# Fitting a minibinder to a mycobacterial epoxide hydrolase domain

A lone tryptophan on a strand stands out in the site studied here, a surface otherwise built largely from helices and loops. The target was a limonene-1,2-epoxide hydrolase domain-containing protein from Mycobacteriaceae, and its partner was a 70-residue minibinder with three helices.

Target sequence: MAFLEDRMSGGHPSNVHPRVELVKDAFATMAALDLDGYLKFFSDDVEHVLAPLPKITGKKSLRPALARGFRACVSGLTVSPLSVVQQGDSVISDRVDIAKLGPLWVRFRIKATMKFVDDKVVFWRDSIDYLSLIGWSLRGVVGILIPSLRPQPPATG

Starting binder: PPLPEVTEEEVYEYIRQRNRNAPPRAGADDDDDDDDASYWMPYSLGNPRVLRTYARWLREEREREAAAAA

Computed backbone of the complex, before any changes:
């Protein structure tokens, strides 16, 4: 039968743009720790920015950095997009990632900007809210000492 | 004629086959290691969005294979 698509989006800024769906699929591969699947969304000459770290240029250079990050998260990772919208020629997202790093669940609030050529990402910038990161990390440490304050693990579904 | 629906177990195996970063099976706890208690699974595989995305991709792959065989 025909797809049930949202026909209410009329070409204005919208969360039903094809590039928004590509980004949602990319987040699904990230949540599954599927490095090859995630990298397929990227052009070979992608630029990746995660301040304050230096820019990474090219999929070949990006791969080992992502592999290290995915490996660090194998004990637990959730990726929770709060919004994903097309704006002009960019996709803008706001998400919360929660990763189990050693004994602690660490919460990252991340805003991302992605730019495309055709259906491939050529630019991806992540901006982490470092004050929230520090605050959650301190709460995790206190929770080891005072269990009633311990952050709960995220729901898996 | 419609293809069979994809099961959750098939989706999990599809994701595992694609995930080259999956750790090896936990060491040789030799004697009774055939139980799936030591099996690694990404924490997010219970996420409905992850399951929905990969179920769609697996179904599309099977449809392409079925069309090519015809």
């Amino acid at each position: 039968m025909a797809f049930l698509e949202d026909r209410m989006s009329g070409g204005h800024p919208s969360n039903v743009h094809p590039r928004v769906e590509l980004v949602k699929d990319a987040f699904a591969t990230m949540a599954a720790l599927d490095l090859d699947g995630y990298l397929k969304f990227f052009s070979d000459d992608v630029e990746h920015v995660l301040a304050p770290l230096p820019k990474i240029t090219g999929k070949k250079s990006l791969r080992p950095a992502l592999a290290r990050g995915f490996r660090a998260c194998v004990s637990g990772l959730t990726v929770s997009p709060l919004s994903v919208v097309q704006q002009g020629d960019s996709v803008i997202s706001d998400r919360v990632d929660i990763a189990k790093l050693g004994p602690l669940w660490v919460r990252f609030r991340i805003k991302a900007t992605m730019k495309f050529v055709d259906d491939k990402v050529v630019f991806w910038r992540d901006s982490i809210d470092y004050l929230s990161l520090i605050g959650w990390s301190l709460r995790g440490v206190v929770g080891i000492l005072i269990p009633s304050l311990r952050p709960q693990p995220p729901a898996t579904g | 004629p419609p293809l069979p629906e994809v099961t959750e177990e098939e989706v999990y195996e599809y994701i595992r086959q694609r995930n080259r970063n999956a750790p090896p099976r936990a060491g040789a706890d030799d004697d009774d290691d055939d139980d799936d208690a030591s099996y690694w699974m990404p924490y997010s595989l219970g996420n409905p969005r992850v399951l929905r995305t990969y179920a769609r991709w697996l179904r599309e792959e099977r449809e392409r294979e079925a069309a090519a065989a015809a």

All structures and effects on binding were predicted by computer, and none was measured.

In the starting model, the binder's first helix met target Ala32, Leu33 and Asp34. Its second helix reached target Leu77, Thr78 and Trp105, while its third lay along the target helix bearing Asp25, Ala28 and Thr29. Each round made replacements in the working design, the best binder so far, and was judged against it.

## The helical faces and their surroundings

Round 1 changed Pro42 to Ile and Tyr43 to Ala in the second helix, and Tyr54 to His in the third. It ranked worse. Pro42 had no steady contact, but Tyr43 had rested on target Thr78 and Trp105, and Tyr54 had covered target Thr29 and Ala32 while hydrogen bonding to Asp34. The variant could not be placed reliably, perhaps because both aromatic contacts were disturbed.

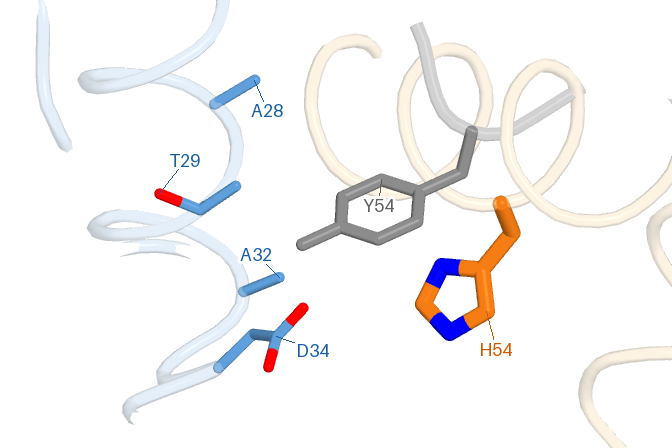
Tyr54 to His, overlaid on the earlier pose near target Thr29, Ala32 and Asp34, with the old side chain gray, the new one orange and target residues blue. Throughout, dashed lines are the polar contacts of just the one model drawn; the text follows the consensus of the predictions, so the two can differ.

Round 2 made a replacement in each helix, Asn19 to Ser, Ser44 to Ala and Thr53 to Val, and ranked far worse. Asn19 had hydrogen bonded to the target backbone at Ala32 and Leu33, and Ser44 at Leu77, while Thr53 lay against target Asp25 and Ala28. Shortening or removing these polar groups may explain why no dependable pose emerged.

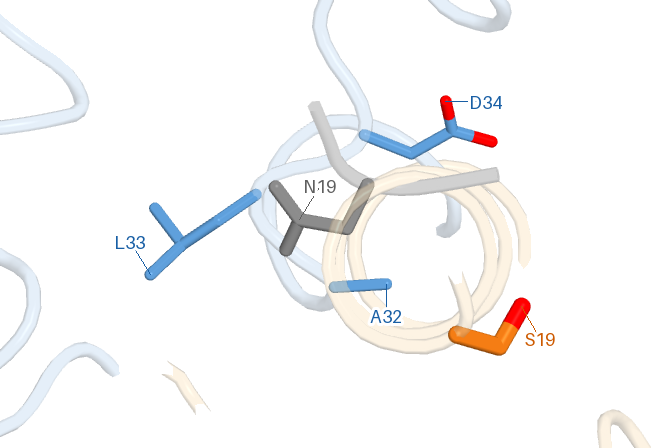
Asn19 to Ser, overlaid on the earlier pose beside target Ala32, Leu33 and Asp34.

In round 3, binder Ala28 to Asp in the long loop and Tyr39 to Glu in the second helix were predicted to be very damaging. Neither original residue had a steady partner and the variant's placement was uncertain, so contacts did not explain the result.

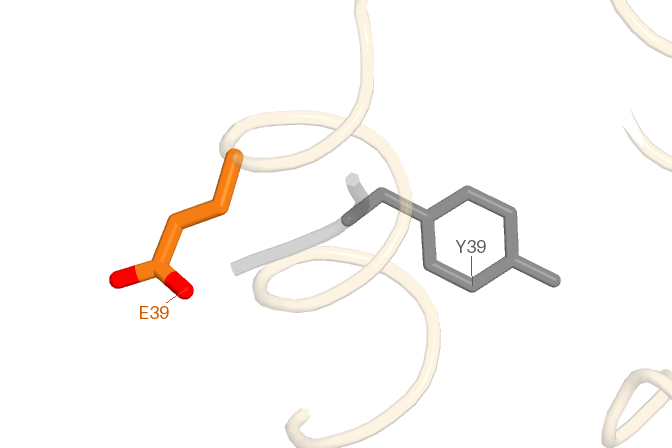
Tyr39 to Glu on the earlier pose, with no target residue close enough to draw.

Round 4 paired Trp40 to Asn in the second helix with Tyr54 to Leu and ranked far worse. Trp40 had only grazed target Leu33 and Val74. No convincing complex formed, possibly because leucine lacked the broad ring of Tyr54 and its hydroxyl for target Asp34.

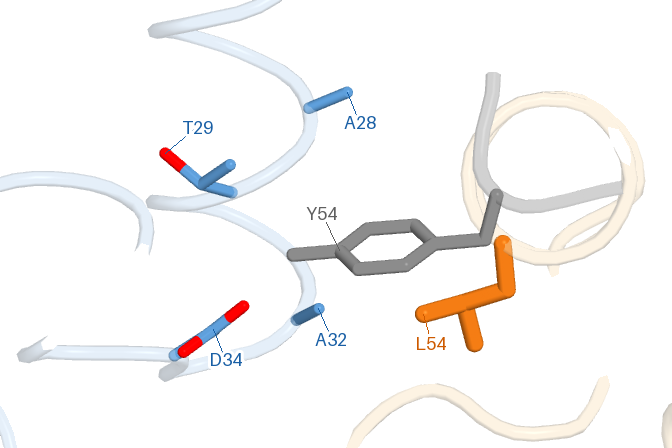
Tyr54 to Leu, overlaid on the earlier pose near target Thr29, Ala32 and Asp34.

Arg18 to Asp, Tyr43 to Phe and Val50 to Glu, spanning the three helices, were predicted to be severely damaging in round 5. Arg18 had formed a salt bridge with target Asp34, and Val50 had covered target Ala28. The pose was unresolved, but charge repulsion and an acid against a nonpolar spot seemed likelier causes than the loss of Tyr43's hydroxyl.

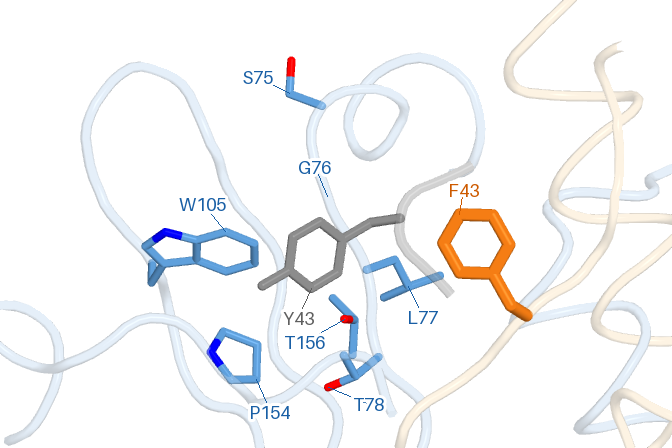
Tyr43 to Phe, overlaid on the earlier pose near target Thr78 and Trp105.

## The long loop and the second helix

Round 6 combined Asn21 to Asp in the first helix, Pro23 to Leu in the loop and Trp40 to Asn. It ranked better. All three original residues had merely brushed the target. Asp21 made no steady contact, but Leu23 settled against target Ala67 and Phe70. Asn40 hydrogen bonded to the target backbone at Ala31 and Leu77, a role suited to a small amide, while Ser44's bond moved from target Leu77 to Ala31.

All three replacements were carried forward, with the credit shared. The success of a design containing Asn40 also pointed to Tyr54 to Leu as the likelier problem in round 4.

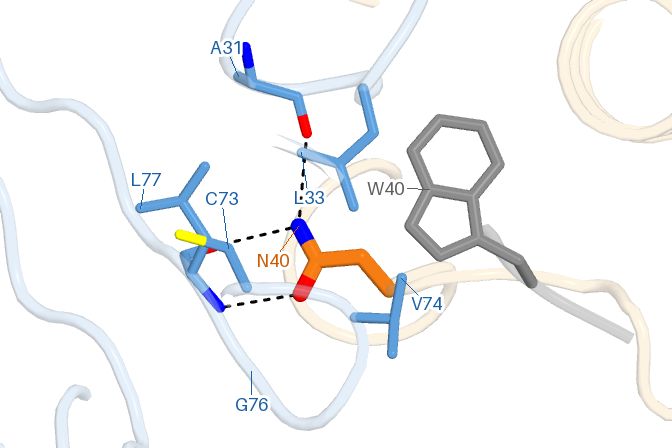
Trp40 to Asn near target Ala31, Leu33, Gly76 and Leu77, with the old binder overlaid on the new pose.

In round 7, Ala37 to Pro and Ser44 to Ala, both in the second helix, were predicted to be advantageous. Pro37 lay against target Val74, where alanine had made no lasting contact, and binder Asp35 gained a salt bridge to target Arg71. These gains apparently outweighed the loss of serine's hydrogen bond, as Ala44 only skimmed target Ala31 and Ala32. Both replacements joined the working design.

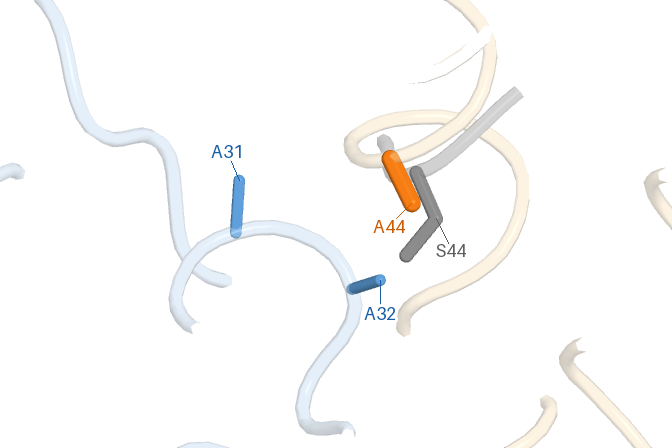
Ser44 to Ala beside target Ala31 and Ala32.

Round 8 tried Ala22 to Gln, at the end of the first helix, with Tyr39 to Glu. The pair was predicted to be tolerated, ranking about level. Ala22 had touched target Leu35, whereas glutamine also hydrogen bonded to target Asp34 and the neighbouring backbone. Glu39 bonded to target Ser75, but Pro37 left target Val74. The new bonds brought no net gain, perhaps because exposed polar groups bond readily to water too, and the working design stayed unchanged.

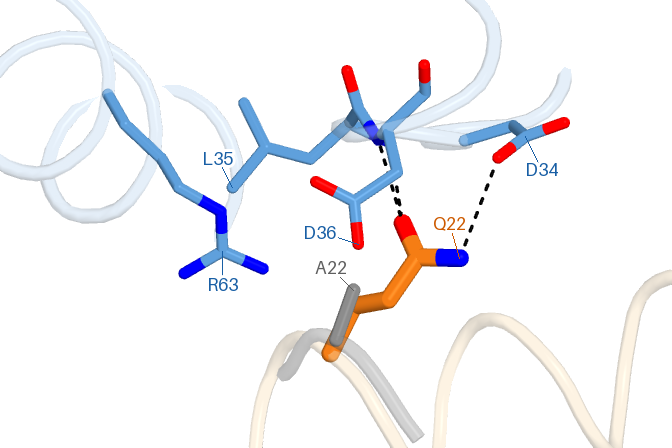
Ala22 to Gln near target Asp34, Leu35 and Asp36.

## The tyrosines and the target's acidic patches

Round 9 changed Tyr43 to Leu and, in the third helix, Arg49 to Glu, and ranked far worse. Leucine still met target Gly76, Thr78 and Trp105 but no longer reached Pro154 or Thr156. Glu49 gave up arginine's salt bridges to target Glu21 and Asp25. Either the reduced coverage or the charge reversal could have been responsible.

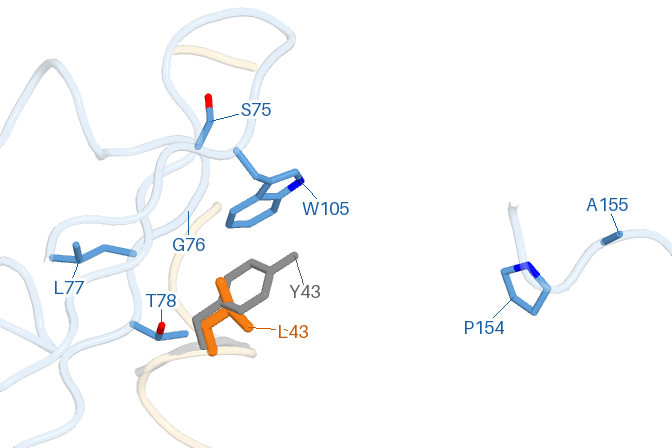
Tyr43 to Leu among target Gly76, Thr78, Trp105 and Pro154.

Asn19 to Ser with Tyr54 to Leu was predicted to be highly damaging in round 10. Both original side chains had hydrogen bonded to the target stretch from Ala32 to Asp34. The variant found no reliable position, consistent with that stretch serving as an anchor.

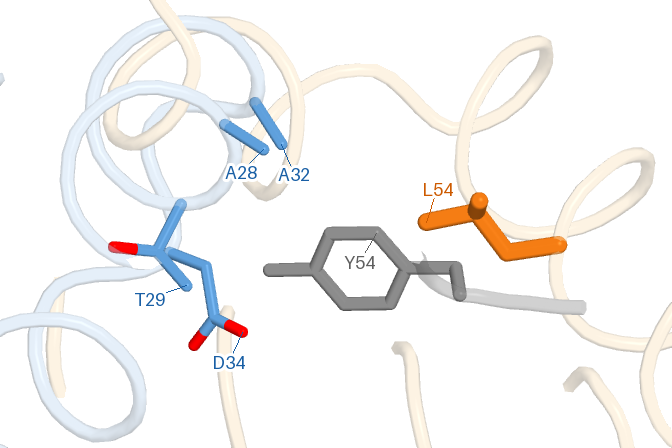
Tyr54 to Leu on the earlier pose, facing target Ala28, Thr29, Ala32 and Asp34.

Round 11 brought together Ala22 to Glu, Asp35 to Met in the loop and Val50 to Tyr, and ranked far worse. Glu22 paired with target Arg63 but sat near the like charge of Asp36. Met35 touched target Arg71 without a salt bridge, and Tyr50 spread from target Ala28 onto the surface used by binder Tyr54. The binder shifted, possibly through crowding.

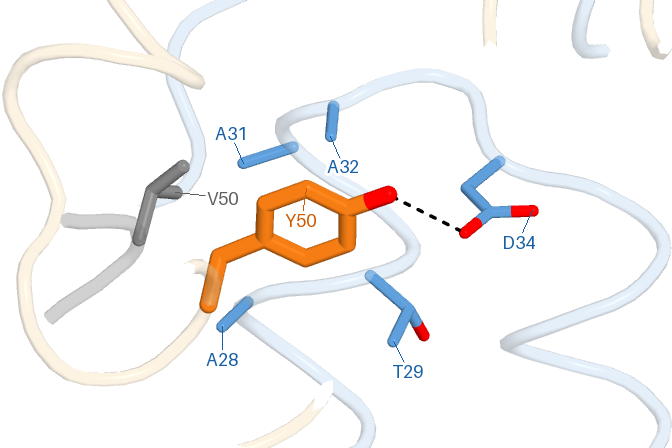
Val50 to Tyr near target Ala28, Thr29, Ala32 and Asp34.

In round 12, Tyr43 to Leu, Thr53 to Val and Tyr54 to Leu ranked far worse. The binder moved, leaving Leu43 without a steady partner. Val53 and Leu54 still touched the target but lost the hydrogen bonds to its Asp25 and Asp34, suggesting that these acids favored hydroxyl groups over plain hydrocarbon.

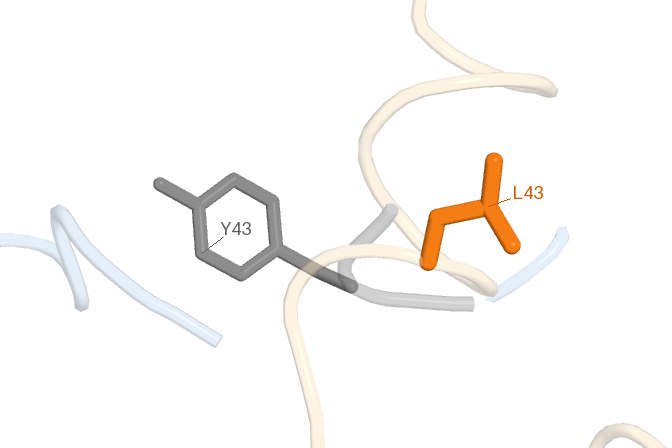
Tyr43 to Leu, with the old binder overlaid on the new pose and no target residue within drawing range.

Round 13, Asn40 to His with Arg49 to Asp, was predicted to be damaging. Histidine only grazed target Val74 and Gly76, without asparagine's backbone bonds, and Asp49 could not pair with target Glu21 or Asp25. Both losses plausibly contributed.

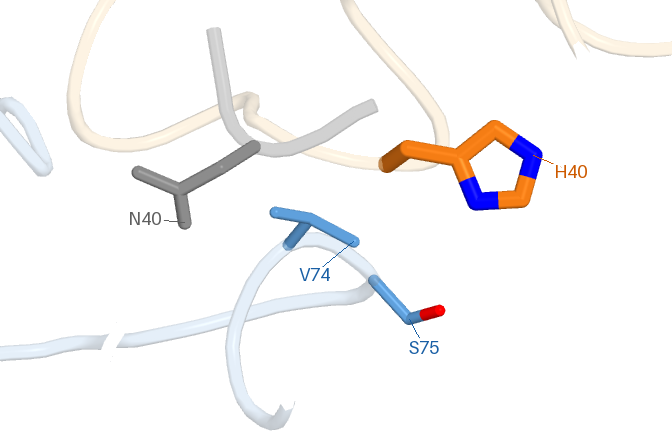
Asn40 to His near target Val74 and Ser75, with the old binder overlaid on the new pose.

## The rim and the central alanines

Round 14 combined Ala22 to Gln with Pro24 to Arg in the loop and ranked about the same. Gln22 again bonded to target Asp34, and binder Arg25 gained a salt bridge to target Asp36. However, the loop lost its backbone bonds to target Arg71, and Leu23 left target Ala67 and Phe70. The changes seemed to cancel, and neither replacement was kept.

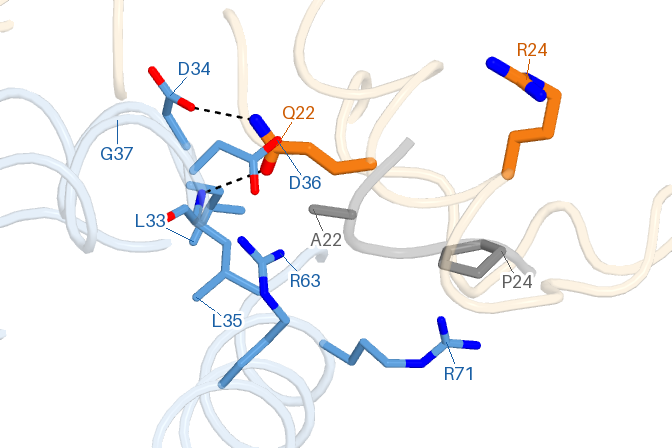
Ala22 to Gln and Pro24 to Arg near target Asp34, Leu35, Asp36 and Arg71.

For round 15, Ala44 to Trp and Tyr54 to Gln were predicted to be strongly damaging. Trp44 pressed against target Ala31 and Ala32, which alanine had scarcely reached. Gln54 kept a hydrogen bond to target Asp34 but lost the ring's packing, so that bond alone did not sustain this variant.

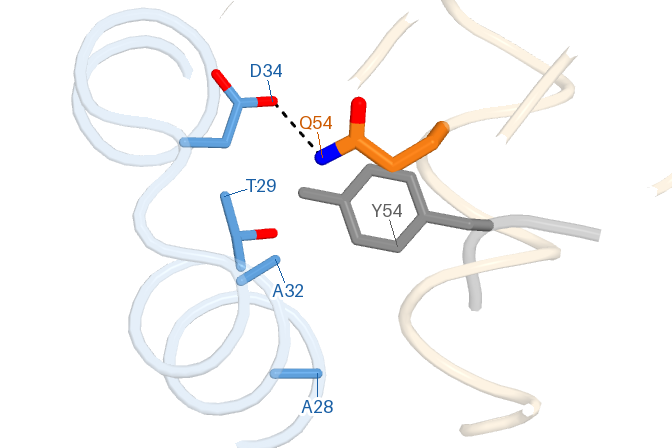
Tyr54 to Gln near target Thr29, Ala32 and Asp34.

Round 16 changed Ala44 to Phe and Val50 to Ala and ranked far worse. Phe44 leaned on target Ala31 and Ala32, and Ala50 still met target Ala28, but contacts with target Leu35 and Val74 were lost elsewhere. Bulk at position 44 may have wedged the surfaces apart, although the smaller Ala50 could also have mattered.

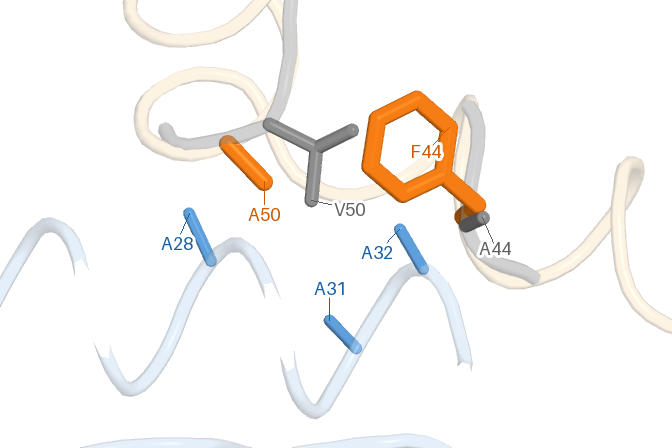
Ala44 to Phe and Val50 to Ala beside target Ala28, Ala31 and Ala32.

Asn40 to His and Ala44 to Arg ranked far worse in round 17. In a displaced pose, His40 lacked the bonds to target Ala31 and Leu77, and Arg44 only brushed target Gly157. Neither larger side chain appeared to fit the space it inherited.

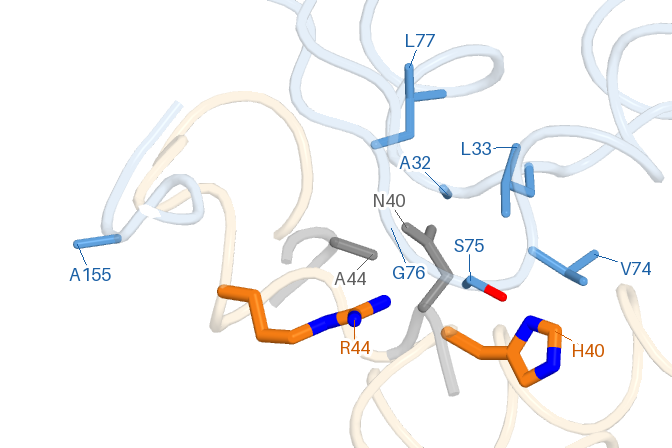
Asn40 to His and Ala44 to Arg near target Ala32, Leu33, Val74 and Leu77.

## The first helix and its adjoining loop

Round 18 introduced Arg18 to Phe, Asp35 to Gln and Thr53 to Gly, a set predicted to be very damaging. It removed the charges that paired with target Asp34 and Arg71, along with the hydroxyl bonded to target Asp25. Glycine may also have loosened the third helix, and no trustworthy pose was obtained.

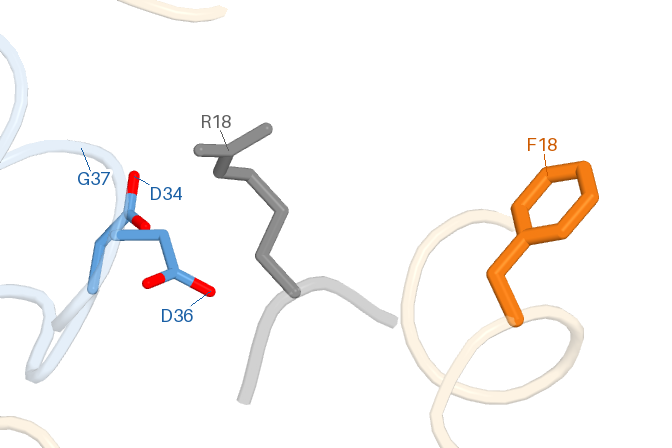
Arg18 to Phe, overlaid on the earlier pose near target Asp34, Asp36 and Gly37.

In round 19, Ile15 to Leu in the first helix, with Pro24 to Leu and Arg25 to His in the loop, ranked worse. Leu15 preserved the contact with target Ala32, and position 25 remained marginal. Position 24 lost its backbone bond to target Arg71, and Leu23 slipped off target Ala67, suggesting that proline had helped shape the loop.

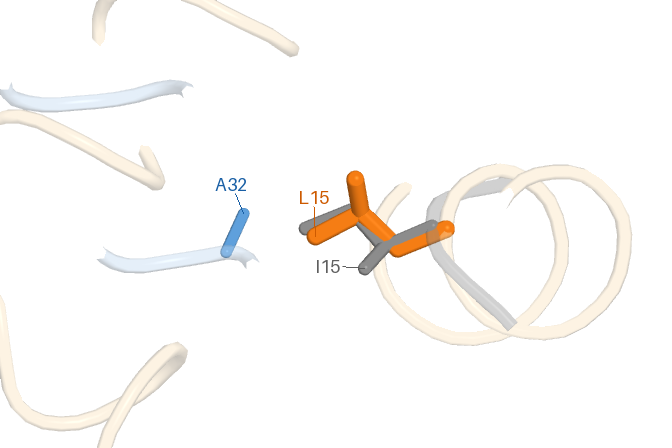
Ile15 to Leu beside target Ala32.

## The whole interface

The best design came from round 7 and carried Asn21 to Asp, Pro23 to Leu, Ala37 to Pro, Trp40 to Asn and Ser44 to Ala. It ranked far better than the start, with a confidently predicted interface.

Final binder: PPLPEVTEEEVYEYIRQRNRDALPRAGADDDDDDDDPSYNMPYALGNPRVLRTYARWLREEREREAAAAA

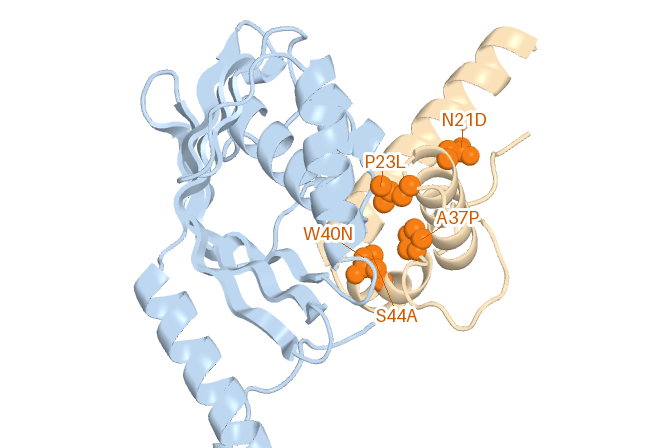
The final complex, with the target pale blue, the binder pale orange and side chains that differ from the start as orange spheres.

Because replacements always came in groups, preferences at single positions remained inferences. Around target Ala32 to Asp34, the predictions favored a binder with a positive Arg18, an amide at Asn19, and both ring and hydroxyl at Tyr54. Along the target helix bearing Glu21 and Asp25, they favored Arg49, a compact Val50 and the hydroxyl of Thr53, supported by the untested Arg56 and Trp57.

Elsewhere, they favored binder Asn40 for reaching the target backbone, a broad Tyr43 against target Trp105, and nonpolar Leu23 and Pro37 against target Phe70 and Val74. An acidic Asp35 suited target Arg71, and a small Ala44 suited the target's central alanines. The predictions argued against bulk at binder positions 44 and 50, acids at 18 and 49, histidine at 40, and smaller substitutes for either interface tyrosine.